User: The target is a short-chain type dehydrogenase/reductase from flowering plants: MRGGGGRIVLLSSSMVGGLLPGYGAYAASKAAVETLVRILAKELKGTGITANCVAPGPIATEMFYAGKGEEEVKRVIDACPLSRLGETKDVAPIVGFLVTDAGEWINGQVVRANGGFV

The starting minibinder is: MSSIDAVLDELADIVGDLPDRRRGWVMVAPLDGDPLLQALAVALYLLRRHPGASRPEVARRVARQMGLPPEEVESLMDRFFEKLRERRRRR

Backbone model:
Amino acid sequence: MRGGGGRIVLLSSSMVGGLLPGYGAYAASKAAVETLVRILAKELKGTGITANCVAPGPIATEMFYAGKGEEEVKRVIDACPLSRLGETKDVAPIVGFLVTDAGEWINGQVVRANGGFV
Amino acid sequence: MSSIDAVLDELADIVGDLPDRRRGWVMVAPLDGDPLLQALAVALYLLRRHPGASRPEVARRVARQMGLPPEEVESLMDRFFEKLRERRRRR
């Protein structure tokens, strides 16, 4: 049975690709960990387990709004081609696809699910 | 509310919405620069790879390997699983 092992999905951030001022150390640390996912996928050779990251864009959460005024929130929304913040319901189906048989060929990848934010 | 709690809430929401058509075992974990969230990701992996392992044993092992306080890693694991249980009860 091909792909009989399992599915690993790590939740990352699209800020790695956005390169916004003030987020440099955060973006660098996320990029390093995303590189480790590619290595993890290789180390799981022979197990049938796939390992990927999903990198959401800005999600409408208490964490997102913390410390932001209306103008900052508006700038983030305006930077997104789909003109809205995401929700967990925008991300869950993508994770859901990756963990099925159909998702097998996506392995060691960072899947950016961010409404075009980056 | 701490940024860690917000990450745990997001994680529980996503895990709770996963489809029944999953391939084998599934682990969804945070990929975050915060050392405690990194420890959670490692702990979730170890629990899936070693089904007989207990949460306290995994927490202490991860804490030793990562130079973190064992009680903080264990508390974080307990908080995550409680949030997941609460989400499942509301389904």

Where do they meet?

Model: The binder's strand pairs with the target's R7 to L11 strand, while its first helix and following loop lie along target residues T88 to V99. All structures and binding changes here are computed, not measured.

User: With binder replacements R to M at position 23 and A to L at position 29, is binding tighter or looser?

Model: Looser, as predicted. Binder R23, in a loop, forms a salt bridge with target D101, and A29 pairs through its backbone with target V9 and L11. The variant has no reliable pose, and neither replacement is isolated.

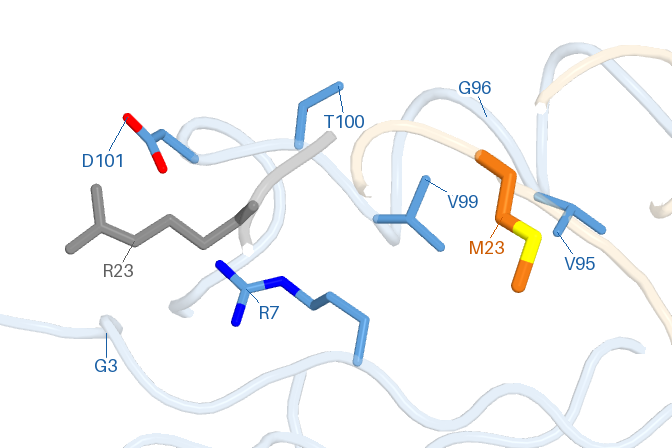
R to M at position 23, overlaid on the earlier pose near target R7 and D101, with the old side chain gray, the new orange and the target blue. Throughout, dashed lines are the polar contacts of just the one model drawn; the description keeps to bonds found in a majority of the models.

User: Is P to H at position 19 a gain, a loss or neutral?

Model: A predicted loss. This loop proline rests against target G96. Histidine's placement is uncertain, but proline's rigidity may help shape the loop.

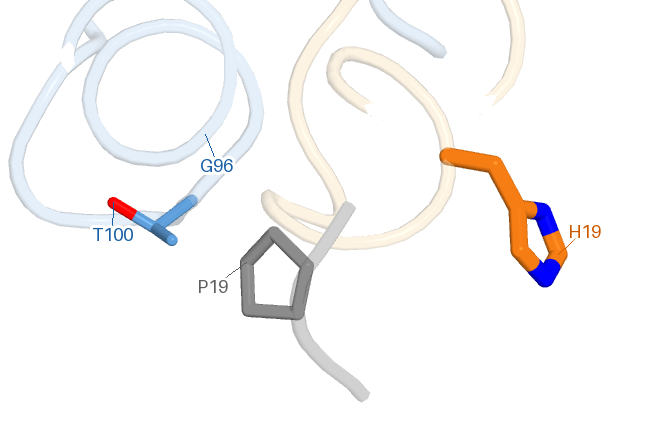
P to H at position 19, overlaid on the earlier pose near target G96 and T100.

User: What's the verdict on R to A at position 21?

Model: Unfavourable, with weaker predicted binding and no dependable pose. This loop arginine only grazes target T100, so its contacts don't explain the result.

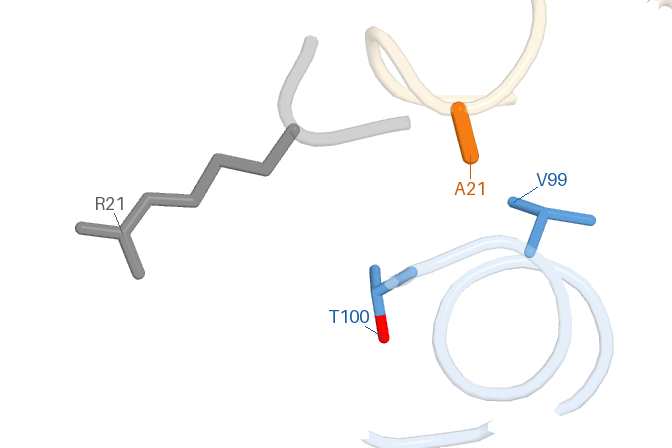
R to A at position 21, overlaid on the earlier pose near target V99 and T100.

User: Summarise R to Y at position 23 with A to G at position 29.

Model: Reduced predicted binding, with the pose unresolved. Tyrosine cannot form a salt bridge with target D101, and glycine may loosen the binder's strand; either could contribute.

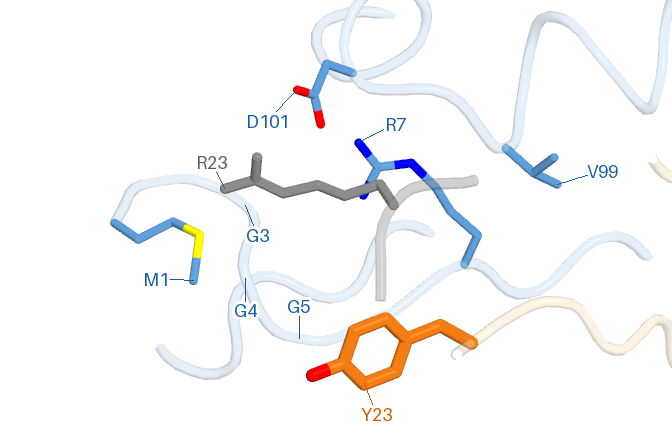
R to Y at position 23, overlaid on the earlier pose near target R7 and D101.

User: Does D to P at position 32 tighten or loosen binding?

Model: It is predicted to loosen it. This loop aspartate forms a salt bridge with target K30. Proline removes the charge and constrains the backbone, though the resulting geometry is uncertain.

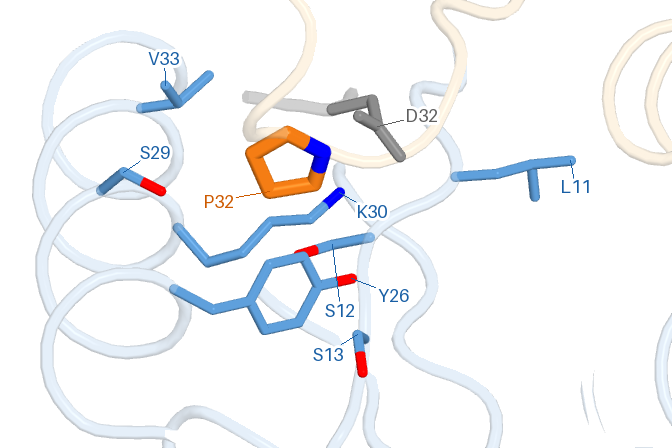
D to P at position 32, overlaid on the earlier pose near target S29 and K30.

User: How would you label R to M at position 23 alone?

Model: A computed loss, without a trustworthy pose. Methionine is long but uncharged, so it probably misses arginine's attraction to target D101 and hydrogen bond to the backbone of target R2.

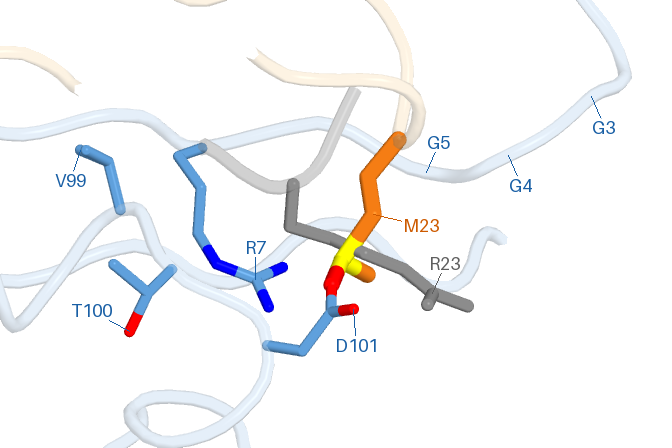
R to M at position 23, near target R7 and D101.

User: Your verdict on L to M at position 18?

Model: Unfavourable in the prediction. This loop leucine lies against target V95. Methionine is also hydrophobic but more flexible and may fit less snugly, though no firm pose confirms that.

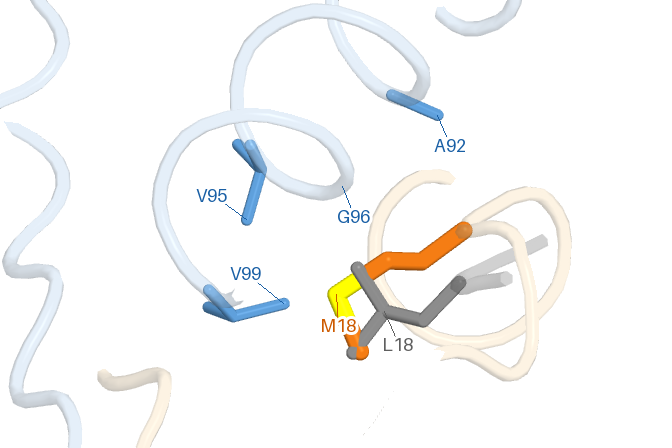
L to M at position 18, near target V95 and G96.

User: What follows from L to K at position 18 with A to F at position 29?

Model: Reduced modelled binding, with placement unclear. Lysine would bring charge beside the target's nonpolar V95, and phenylalanine might crowd the paired strands. Their effects can't be separated.

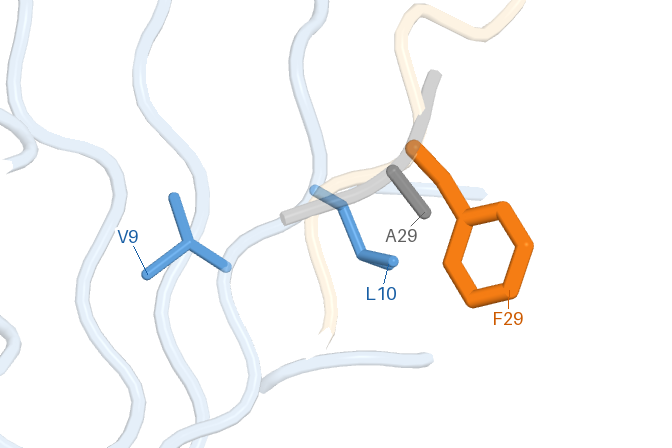
A to F at position 29, near target V9 and L10.

User: Tighter or looser with A to D at position 6 and A to S at position 29?

Model: Looser, the prediction says, with no settled pose. Binder A6, in the first helix, contacts target M63. Both replacements add polarity where small nonpolar residues sit, and either might be costly.

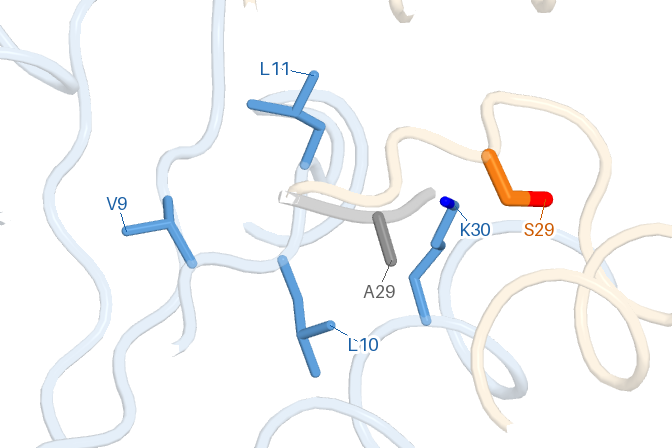
A to S at position 29, overlaid on the earlier pose near target V9 and L11.

User: Gain, loss or neutral for R to Y at position 23 alone?

Model: A predicted loss, with doubtful geometry. Like methionine, tyrosine offers target D101 no positive charge, which suggests the salt bridge matters.

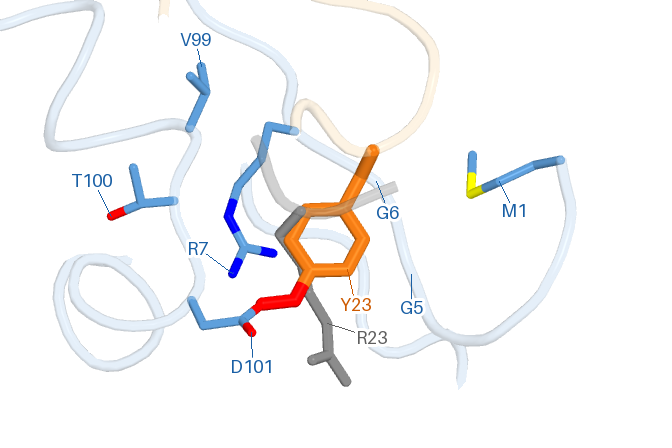
R to Y at position 23, near target R7 and D101.

User: What's the verdict on A to Y at position 29?

Model: Unfavourable: predicted binding weakens and no pose is secure. Tyrosine could in principle keep the backbone bonds to target V9 and L11, so its bulk is a plausible cause.

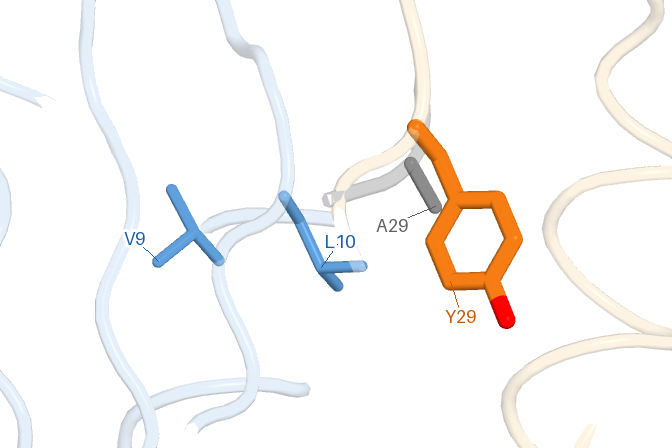
A to Y at position 29, near target V9 and L10.

User: Summarise the consequence of D to Q at position 17.

Model: Greatly enhanced predicted binding, making this the incumbent. In the first helix, aspartate rests against target A92. Glutamine keeps that contact and adds a hydrogen bond to target T88, probably helped by its longer reach and its amide, which can donate as well as accept. Binder I14 also gains contact with T88, while binder S3 loses its packing against target M63.

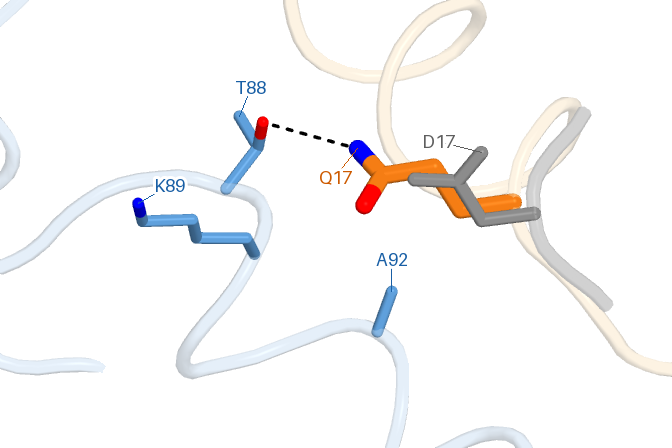
D to Q at position 17, near target T88, K89 and A92.

User: Against that incumbent, is binding tighter or looser with A to L at position 29 and Y to E at position 45?

Model: Far looser in the model, with no credible pose. Binder Y45, in the second helix, covers target I8. Glutamate would put charge against that hydrophobic residue, but leucine could also crowd the strands.

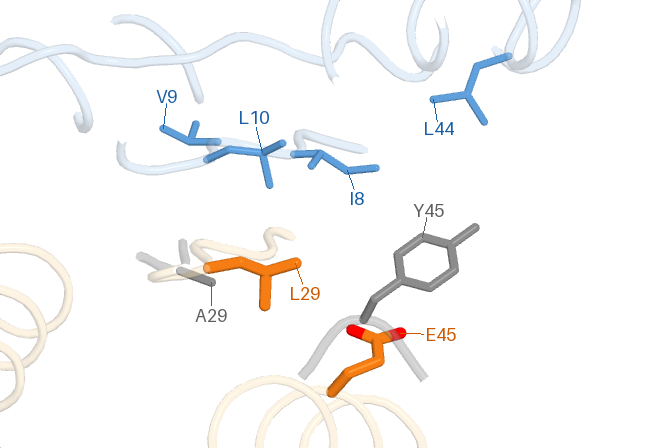
A to L at position 29 and Y to E at position 45, near target I8, V9 and L10.

User: Label V to F at position 7 with R to F at position 23.

Model: A large predicted loss, with the arrangement uncertain. Binder V7, in the first helix, only brushes target M63. A ring there may fit poorly, and the other ring cannot replace the salt bridge to target D101. This trial doesn't apportion the effect.

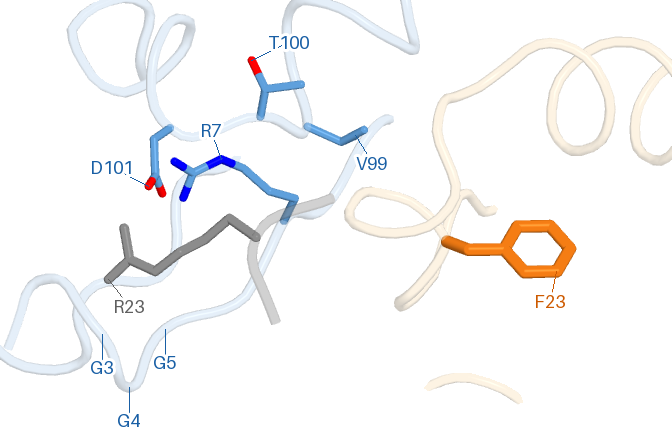
R to F at position 23, overlaid on the earlier pose near target R7 and D101.

User: And the verdict on P to W at position 30?

Model: Strongly unfavourable, as computed, with no reliable placement. Proline ends the binder's strand and hardly meets target L11, so contacts explain little. Tryptophan may disturb the local shape.

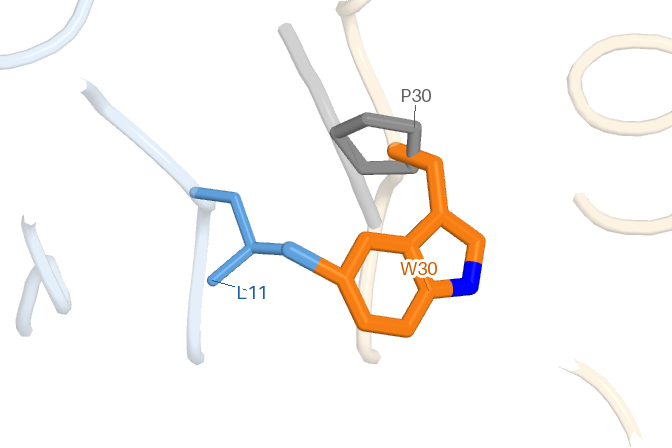
P to W at position 30, near target L11.

User: Summarise Y to R at position 45 with R to A at position 49.

Model: Sharply reduced predicted binding, with the pose in doubt. These second-helix residues lie against target I8 and I49 respectively. Losing the ring and shortening the arginine could each leave hydrophobic surface less covered.

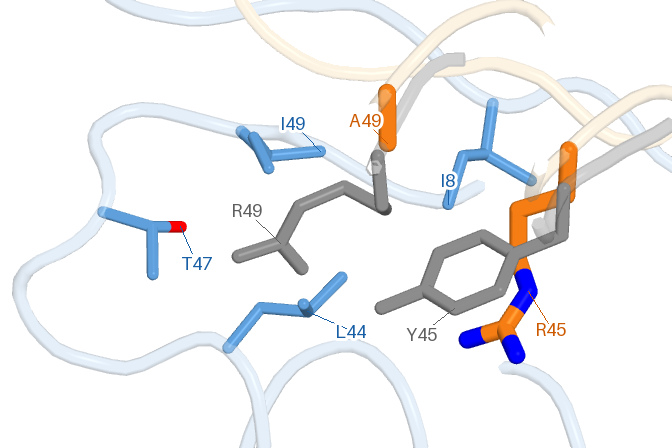
Y to R at position 45 and R to A at position 49, overlaid on the earlier pose near target I8 and I49.

User: Tighter or looser with R to M at position 23 and L to Y at position 31?

Model: Predicted to be looser. Methionine gives up the bonds to target D101, R2 and V99, and only skims R7 and V99. In the loop after the strand, leucine bonds to the backbone of target L11 and contacts V33, whereas tyrosine merely grazes target S29. Binder P19 also loses target G96. Both ends of the strand seem to lose their grip.

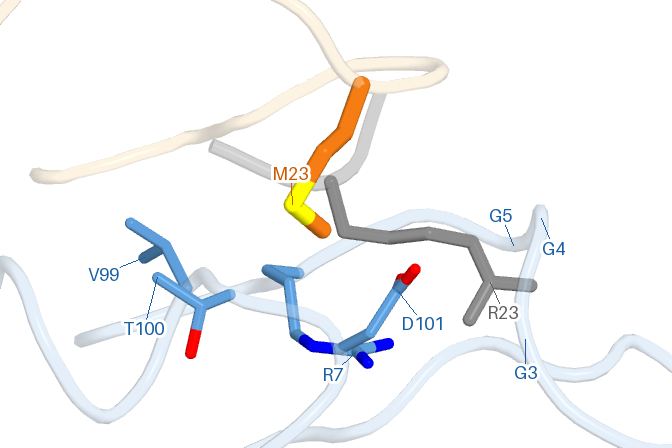
R to M at position 23, near target R7, V99 and D101.

User: Gain, loss or neutral for S to R at position 3 with M to V at position 27?

Model: A predicted gain, giving a new incumbent. In the first helix, serine brushes target M63, and arginine lightly touches both M63 and Y26. Valine keeps methionine's backbone bonds to target R7 and V9 but loses its contact with I8. Binder P19 loses target G96, and binder R23 loses its packing on target R7 and backbone bond to V99. The contacts don't explain the gain. Valine's preference for strands may help, but neither replacement is tested alone.

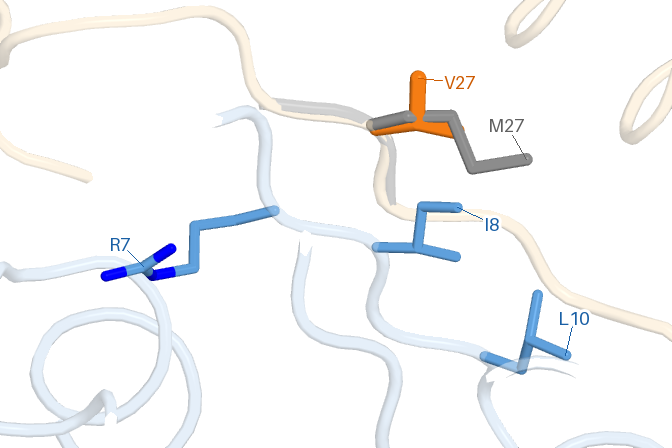
M to V at position 27, near target R7, I8 and L10.

User: Which design is best overall?

Model: The one carrying S to R at position 3, D to Q at position 17 and M to V at position 27. Its interface is confidently modelled, and its predicted binding far exceeds the start's: MSRIDAVLDELADIVGQLPDRRRGWVVVAPLDGDPLLQALAVALYLLRRHPGASRPEVARRVARQMGLPPEEVESLMDRFFEKLRERRRRR

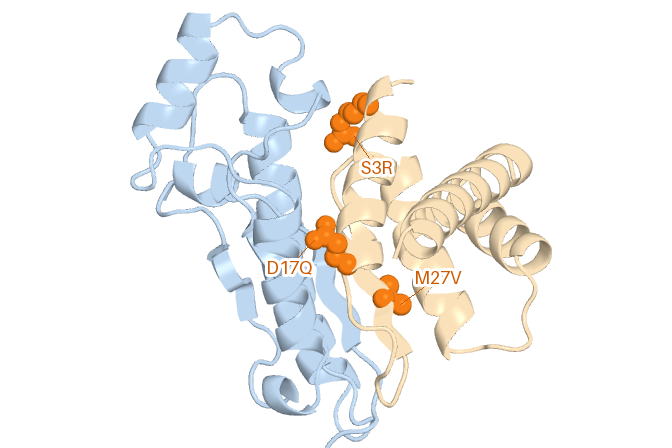
The final complex, with the target pale blue, the binder pale orange and changed side chains as orange spheres.

User: What does this target want from a binder?

Model: The predictions favour a strand spanning binder positions 25 to 29, paired with target R7, V9 and L11, with alanine kept at 29. Hydrophobic side chains flank it: binder I14 and L18 against target V95, W25 and Y45 against target I8, and L31 against target V33.

They also favour glutamine at binder position 17 for target T88, and arginine at 23 for target D101. Aspartate at 32, beside target K30, is preferred to proline, although the final model shows packing there rather than a salt bridge.

They disfavour uncharged residues at binder position 23, tyrosine at 29, and the replacements tried at P19, P30, L18 and R21. Charge at 45 also looks risky, but appears only in paired replacements. Most losing variants lack a dependable pose, so those explanations remain inferences.